Substitutions in a minibinder against a GreA/GreB C-terminal domain protein

Target, a transcription elongation factor GreA/GreB C-terminal domain-containing protein from Pseudomonadota: MSRAFVKETAESAPPPERMVDEGPNLVTPEGLAQIEAHIARIEASLKSEANVLLRETLARDLRYWEIRKSTAEVVTPPCDGTVSFGCTVTIERKGRQQTFRIVGVDEADASKGWISFRSPMAQAILGACVNDVIEENEPLGEVLIIDIKNIDT

Starting design, a 75-residue minibinder: SYLTPYQFRLHIVMIEPAVDYLGMLGIDVDIDDLLLMDVLQLEAFVRATLRSHYSDEEAEEGMREWSEMVERNMQ

The two are predicted to dock like this:
């Protein structure tokens, strides 16, 4: 029956450094704004945070977002009928349709249907046109391109 | 593409071992969800899943065990 003091030791360890994707850092225009918002939020939190471990976490995250800002390459999709970075695509796979937007690594959000451009799904379909069938090894398999929406911006 | 052919193949072959490894621990994940993740998301997902059930040290051992499964499948 051991408790509280062992718990404090385990819970006080700082989190490890965040891994940075070393490939191209493509972002949407709103993705750059999000990076800048993360930096601003963290800087504001550091002004008032006294807890040493929470400050270490904030500082770690700030270092991450500063790197992401410095390497960001803003991209808007071309209006050329291809699956491109920043577009919204509808596919058919395993008899079901899915719609998702291809975005930067830091912008991925399953609840919004936003997938990283570096994901296996995105990598398989980038460059395809409507009605193309992409065949990949399992577990991805066959993907049919149903629709592509490229936003004029 | 933004991945070399080797990086793409490695990423693809990480997915089934992740499902299998977590399944051995009683944790069911949908393989189709993992296909929508990049490699860093996948690693973060597996690590976070392990940390929700195990200590930080045990979770890192699990990460090594998963990596070894991936390497065996590559050979």
């Amino acid at each position: 029956m051991s408790r509280a003091f062992v718990k404090e030791t385990a819970e006080s360890a700082p989190p490890p450094e965040r891994m940075v994707d070393e490939g191209p850092n493509l972002v949407t225009p709103e993705g750059l704004a999000q990076i800048e918002a993360h930096i601003a939020r963290i800087e504001a939190s550091l002004k008032s945070e006294a807890n040493v471990l929470l400050r270490e976490t904030l500082a770690r995250d700030l270092r991450y977002w500063e790197i992401r800002k410095s390497t960001a390459e803003v991209v808007t999709p071309p209006c050329d009928g291809t699956v491109s970075f920043g577009c919204t695509v509808t596919i058919e796979r395993k008899g079901r349709q899915q719609t998702f937007r291809i975005v930067g690594v830091d912008e991925a959000d399953a609840s919004k249907g936003w997938i990283s451009f570096r994901s296996p799904m995105a990598q398989a379909i980038l460059g395809a046109c409507v009605n193309d069938v992409i065949e990949e090894n399992e577990p991805l398999g066959e993907v049919l391109i149903i629709d592509i929406k490229n936003i004029d911006t | 593409s933004y991945l070399t052919p080797y990086q793409f193949r490695l990423h693809i072959v990480m997915i089934e071992p992740a499902v299998d490894y977590l399944g051995m621990l009683g944790i069911d994940v949908d393989i189709d969800d993992l296909l929508l993740m990049d490699v860093l998301q996948l690693e973060a997902f597996v690590r976070a899943t392990l940390r929700s059930h195990y200590s930080d040290e045990e979770a890192e051992e699990g990460m090594r065990e998963w990596s070894e499964m991936v390497e065996r499948n590559m050979q």

The site centered on target residues 115 to 123, running from I115 and S116 on a strand, through the loop of F117, R118 and S119, into the helical P120, M121 and Q123. Around them lay the nonpolar L26, F100, P139 and L140 and the charged D21, R93, K94 and E136. The binder approached with its N-terminal loop, its first two helices, the loop after helix 2 and the start of helix 3.

Structures and outcomes alike were computed, and none came from an assay. Every substitution was made in the binder and compared with the working design, the best one up to that point.

Round 1 tested R51H in helix 3, where the arginine had no steady contact with the target. Bearing this substitution, the binder was predicted to bind with about the same strength. The histidine made no steady contact either, which probably explained the indifference. Elsewhere, binder L3 gained a backbone hydrogen bond to target Q123, but the starting design stayed in place.

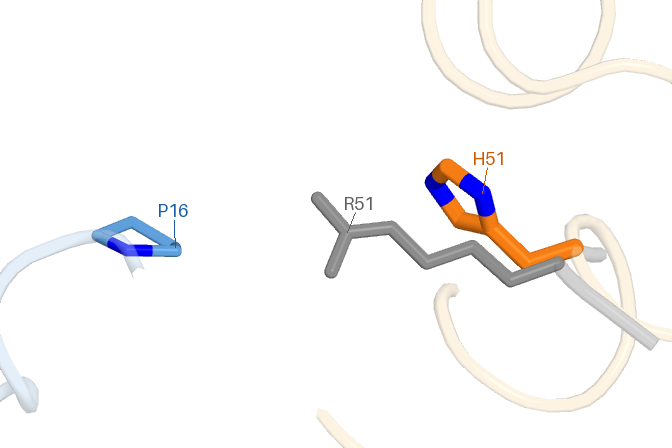
R51H near target P16, with the old side chain in gray, the new one in orange and the target in blue. In every panel, a dashed line is a polar contact in that particular model; the text follows the consensus of the predictions, so the two can differ.

Round 2 made Y2H in the N-terminal loop, where the tyrosine lay against target L26 and F117. The variant showed no real change in computed affinity and was not kept. Histidine traded those partners for target L126, and binder L3 again gained the backbone hydrogen bond to target Q123. This nonpolar patch seemed to tolerate a smaller, more polar ring.

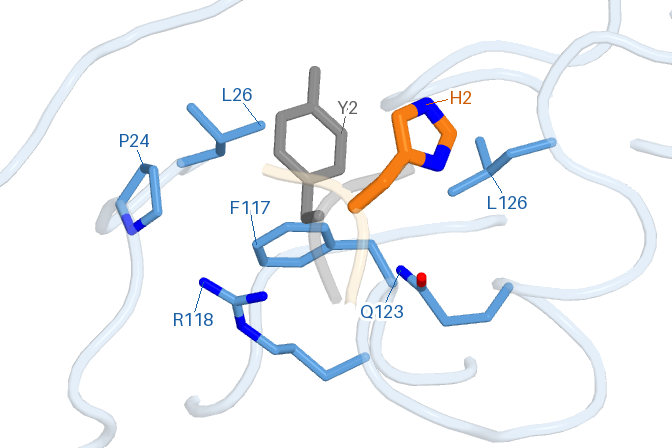
Y2H among target L26, F117, R118, Q123 and L126.

Round 3 introduced H11L in helix 1, replacing a histidine that rested on target S119 and P120. The substitution shifted predicted binding favorably, and the variant became the working design. The leucine had no steady target contact in this model, so the contacts did not explain the gain. Leucine favors helices more than histidine does, but any such benefit here was only a conjecture.

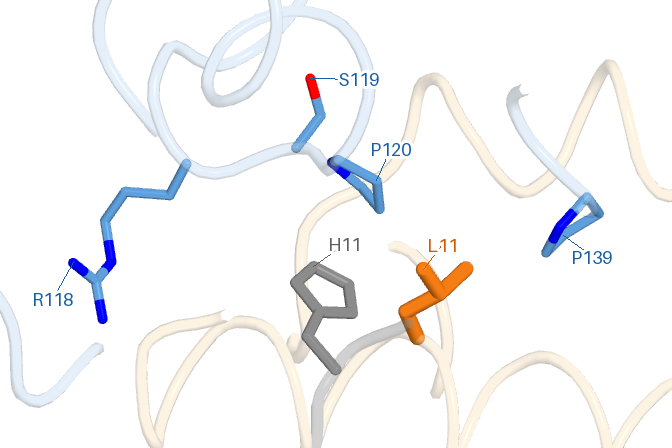
H11L beside target R118, S119, P120 and P139.

Round 4 tried E16L, further along helix 1, where the glutamate only grazed target P139. The binder with E16L roughly matched the working design in the prediction, and E16 was retained. Leucine brushed the same proline just as lightly, suggesting that the position was too peripheral for a hydrophobic side chain to bury much surface.

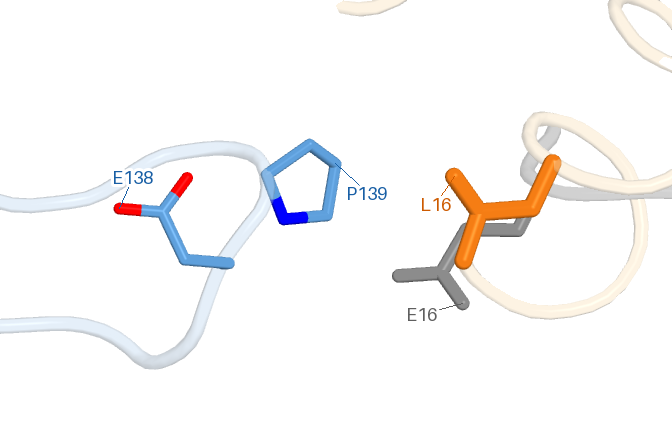
E16L next to target E138 and P139.

Round 5 placed D38H in the loop after helix 2. The aspartate hydrogen-bonded to target S116 and packed against both S116 and R118. The substitution was classed as reducing predicted affinity and was dropped. Histidine still touched both residues and reached target V105, while binder S1 gained a hydrogen bond to target Q123. However, the bond to S116 was gone, as was the negative charge beside the positive R118, and these losses may have outweighed the added packing.

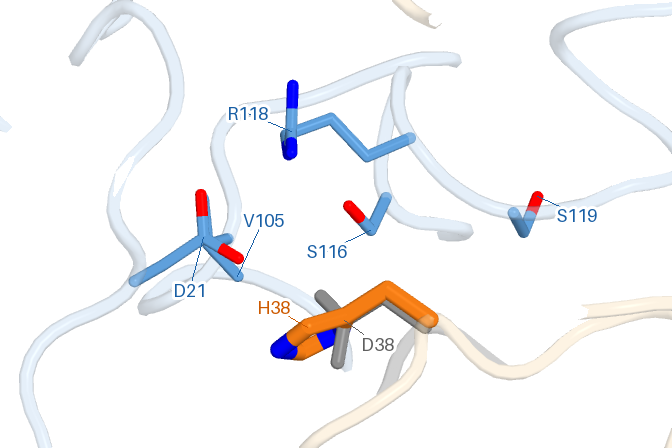
D38H with target D21, V105, S116, R118 and S119.

Round 6 made L36H at the end of helix 2, where the leucine nestled against target F100, I115 and M121. With this substitution the binder was predicted to bind far less strongly, and L36 stayed. The variant could not be placed on the target with confidence, so its contacts were unknown. A likely cause was that histidine's ring nitrogens need hydrogen-bond partners, which this hydrophobic pocket was poorly equipped to supply.

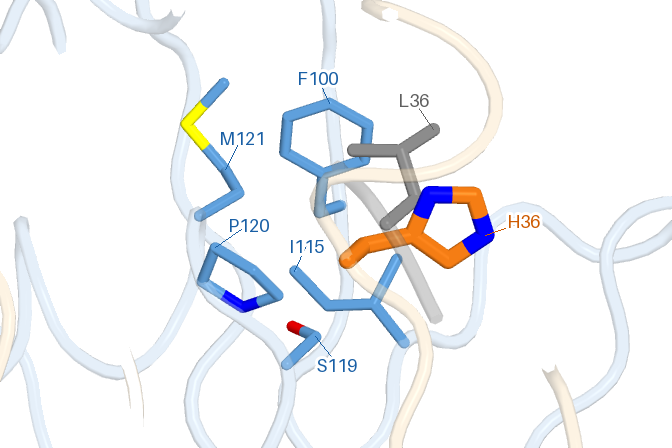
L36H, laid onto the earlier design's pose, among target F100, I115, S119, P120 and M121.

Round 7 tested E43M in helix 3, at a glutamate with no lasting target contact. Modelled affinity was essentially unchanged, and the variant was set aside. The methionine packed on target M19, and binder S1 picked up a hydrogen bond to target Q123. A nonpolar contact at the rim of the site apparently added little.

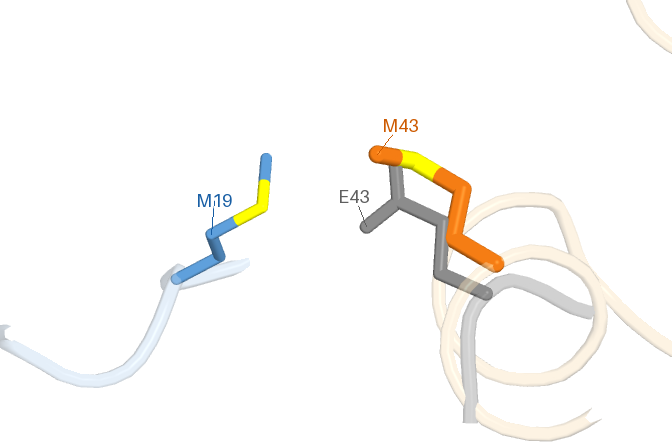
E43M beside target M19.

Round 8 introduced M37I in the loop after helix 2, where the methionine made only glancing contact with target S119 and P120. The substitution shifted predicted binding sharply for the worse and was discarded. Isoleucine touched the same residues just as faintly, leaving the loss unexplained by contacts. Methionine may have supported the shape of the loop between binder L36 and D38 in a way that a stiffer, beta-branched residue could not.

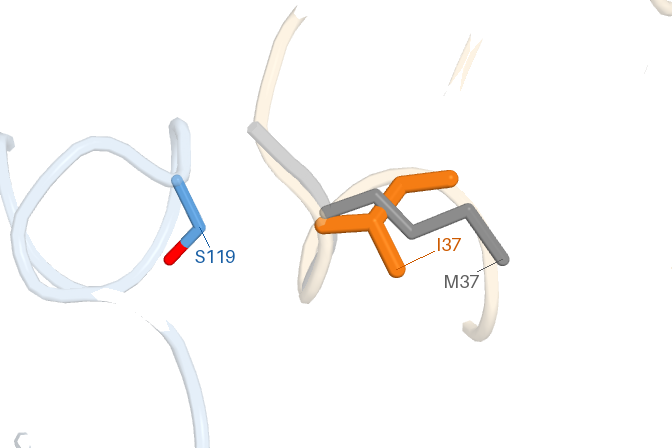
M37I near target S119.

Round 9 returned to the loop aspartate that met target S116 and R118, this time with D38N. The variant fell far below the working design in predicted binding, so D38 remained. Asparagine kept the packing on R118 but lost both the hydrogen bond and the packing with S116. Because it is nearly the same shape as aspartate, the result suggested that the charged carboxylate mattered more than size.

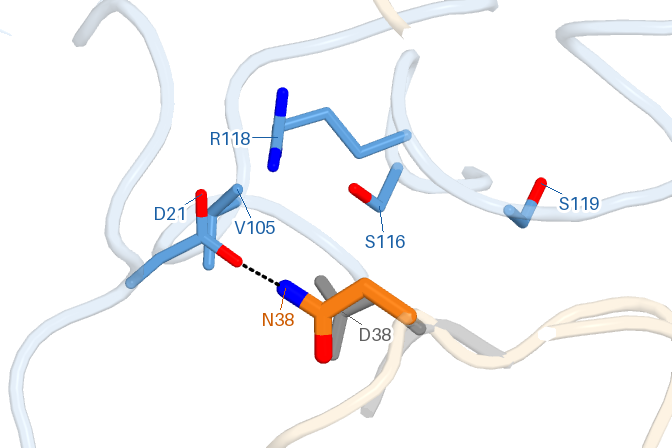
D38N with target D21, V105, S116, R118 and S119.

Round 10 made D32N in helix 2, where the aspartate formed salt bridges with target R93 and K94. The prediction classed it as roughly neutral, and it was not adopted in this round. Asparagine held a hydrogen bond to R93, and binder S1 gained one to target Q123. Salt bridges exposed to water often contribute little, which could explain why this charge was dispensable.

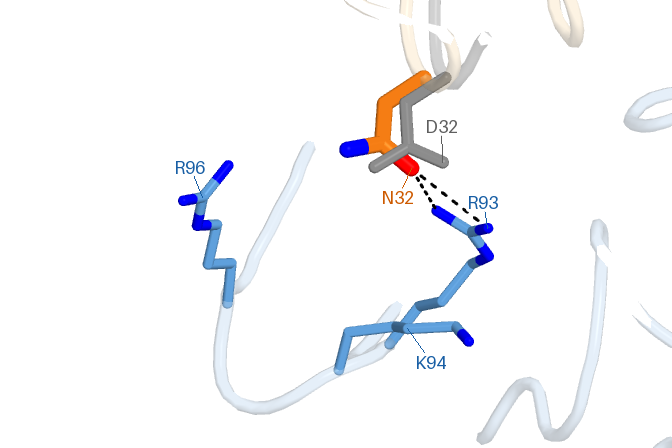
D32N facing target R93, K94 and R96.

Round 11 combined S1N/L11M/D38N. Neither S1 nor L11 had a steady target contact in the working design, while D38 engaged target S116 and R118. The triple variant was predicted to bind less strongly and was not kept. N1 grazed target Q123, M11 packed on target P120, and binder I12 reached target L140. N38 stayed against target R118 and hydrogen-bonded to target D21 instead of S116. Given round 9, D38N was the likeliest cause, with the other substitutions perhaps softening the loss.

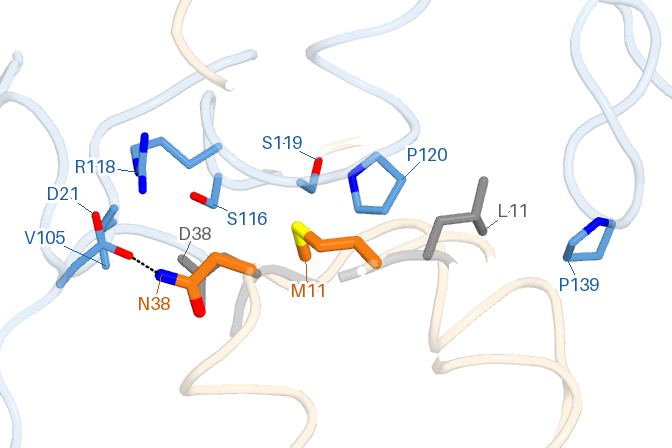
D38N and L11M with target D21, S116, R118, S119, P120 and P139.

Round 12 combined L11I/M37S/L40Y. L11 had no steady partner, M37 skimmed target S119 and P120, and L40 in helix 3 lay on target M19 and D21. The variant showed a large loss in computed affinity and was dropped. I11 packed on target P120, S37 and Y40 kept their predecessors' partners, and binder S1 gained a hydrogen bond to target Q123, so the contacts offered no explanation. Round 8 cast suspicion on the loss of M37, although the three effects could not be separated.

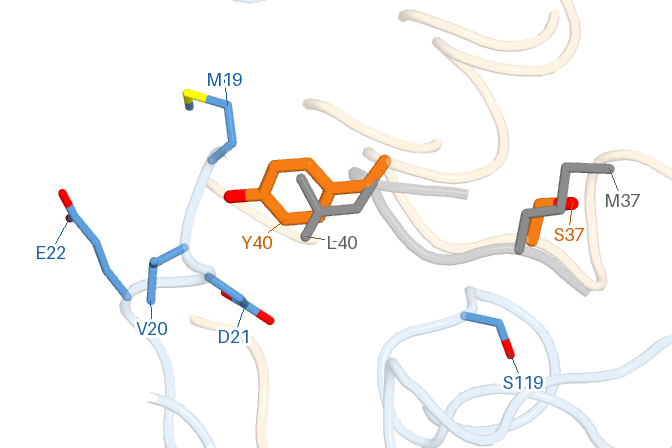
L40Y and M37S with target M19, V20, D21, E22 and S119.

Round 13 brought together F8Y/D32N/N73R. F8 in helix 1 had packed on the target at the start but had no steady contact in the working design. D32 paired with target R93 and K94, and N73 in helix 4 made no steady contact. The set shifted predicted binding favorably, and all three were carried forward. Y8 packed on target P120, Q123 and E136 and hydrogen-bonded to E136, N32 hydrogen-bonded to R93, and R73 found no steady partner. The tyrosine was a plausible contributor, since D32N alone had been neutral, but no variant isolated it.

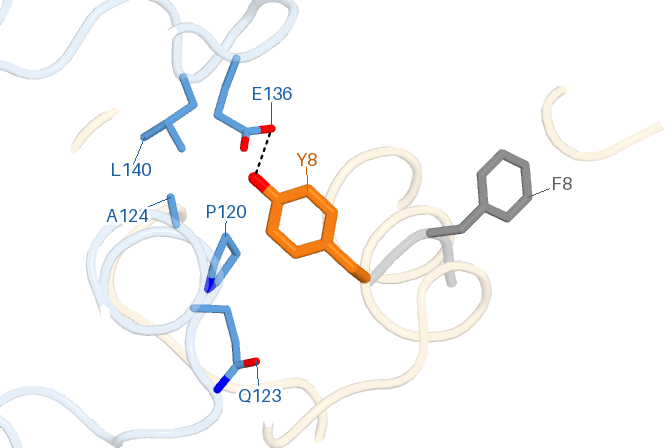
F8Y among target P120, Q123, A124, E136 and L140.

Round 14 tested R51K, at the helix 3 arginine that still lacked a steady target contact. The binder with R51K about equalled the working design in predicted binding, and R51 stayed. Lysine did not engage the target either. Together with round 1, this suggested that the position had little bearing on the interface.

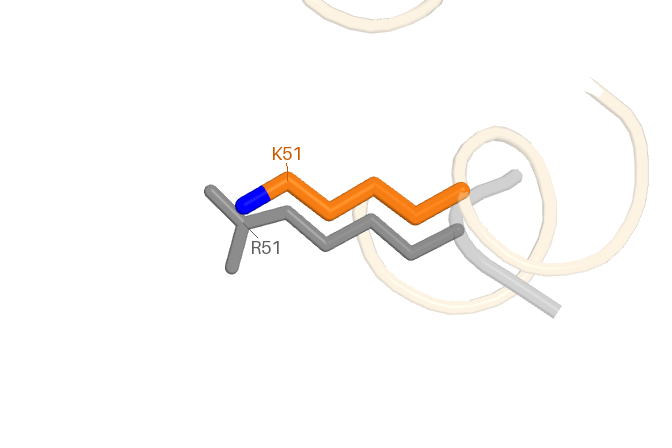
R51K, with no target residue close enough to be drawn.

Round 15 made P17T in helix 1, at a proline with no steady target contact. It was classed as enhancing predicted affinity and joined the working design. Threonine made no steady contact itself, but binder I12 gained packing on target P139 and binder I15 on target P120. Binder Y8 lost its packing on target E136, and binder L11 lost a contact with target S119. Proline cannot donate a backbone hydrogen bond and tends to bend helices, so its removal may have let helix 1 sit better on the target.

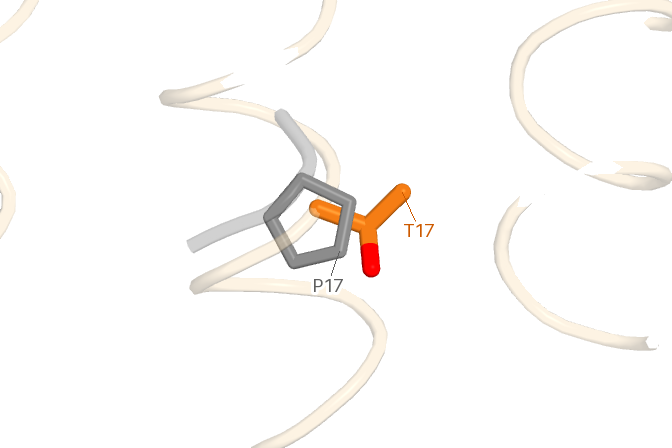
P17T, shown without target residues because none lay close enough.

Round 16 combined Y2W/Y8F/D38E. Y2 packed on target L26, F117 and L126 and made backbone hydrogen bonds to target R118 and Q123. Y8 lay on target P120 and Q123 and hydrogen-bonded to target E136, while D38 met target S116 and R118. The variant was predicted to bind about as strongly as before and was not adopted.

W2 kept the backbone bonds and spread over target S84, F85, I102, F117, A122 and L126. F8 lost the hydrogen bond but packed on target P120, Q123, E136 and L140. E38 lay on target V105, S116 and R118, without the bond to S116 and close to the like charge of target D21. Broader packing may have offset the polar losses, or each change may simply have been tolerated.

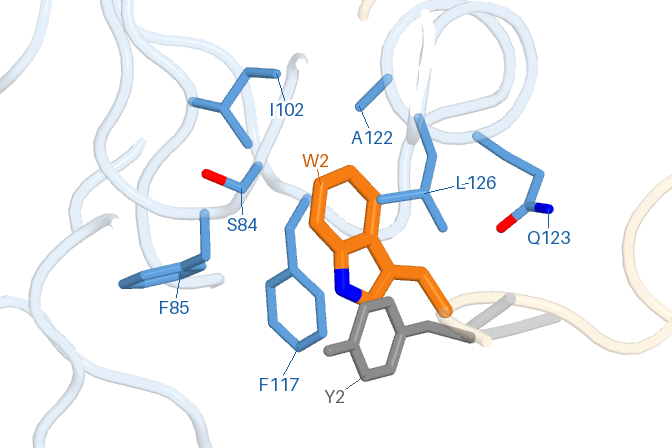
Y2W among target S84, F85, I102, F117, A122, Q123 and L126.

Round 17 tried L11H, restoring the original residue where the leucine now packed on target P120. Computed affinity hardly changed, and L11 was retained. Histidine touched target S119 and P120, while binder L3 lost its packing on target R118 and binder Y8 its hydrogen bond to target E136. The advantage of leucine in round 3 therefore seemed to depend on the surrounding sequence.

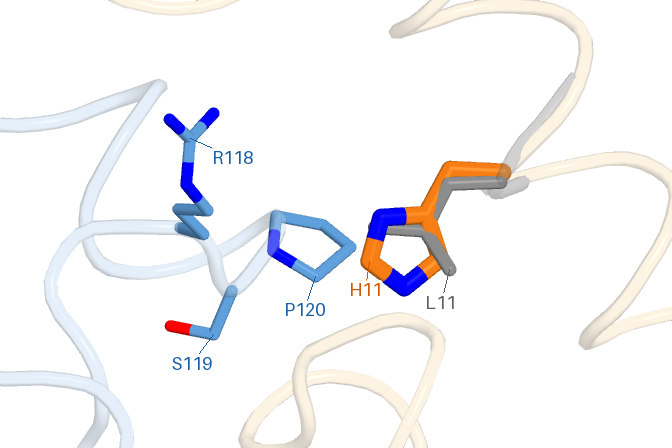
L11H beside target R118, S119 and P120.

The best design overall was that of round 15, carrying F8Y/H11L/P17T/D32N/N73R. It was predicted to bind far better than the start, with a confidently modelled interface.

Final design: SYLTPYQYRLLIVMIETAVDYLGMLGIDVDINDLLLMDVLQLEAFVRATLRSHYSDEEAEEGMREWSEMVERRMQ

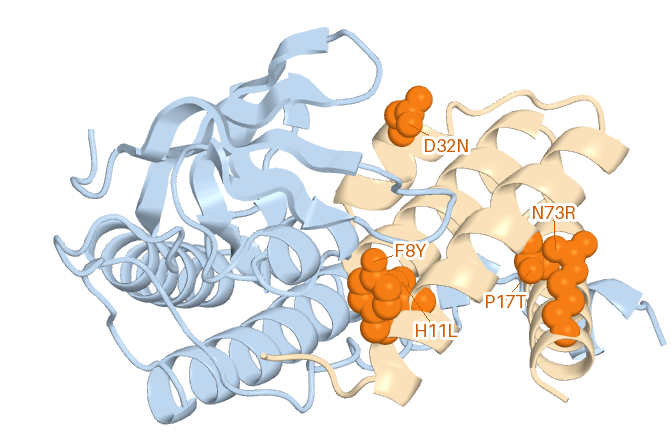
The whole final complex, with the target in pale blue, the binder in pale orange and the side chains that differ from the start as orange spheres.

For this target, the predictions favored above all the binder's stretch from 35 to 38. L35 packed on target P120, P139 and L140 and shared a backbone hydrogen bond with target M121. Position 36 called for a hydrophobic side chain against target F100, I115 and M121. Position 37 did best as methionine despite its light contact, and position 38 as an acid beside target S116 and R118, with glutamate tolerated in the one combination tried.

The predictions also favored a helix 1 without proline at 17, presenting an aromatic residue at 8 and nonpolar residues at 12 and 15 toward target P120, with only a conditional preference for leucine at 11. Position 2 accepted several aromatic rings near target F117 and L126, and position 32 could meet target R93 with either an acid or an amide. Substitutions at 16, 43 and 51 offered no predicted gain. The changes to avoid were histidine in the pocket at 36, replacement of M37, and loss of the negative charge at 38.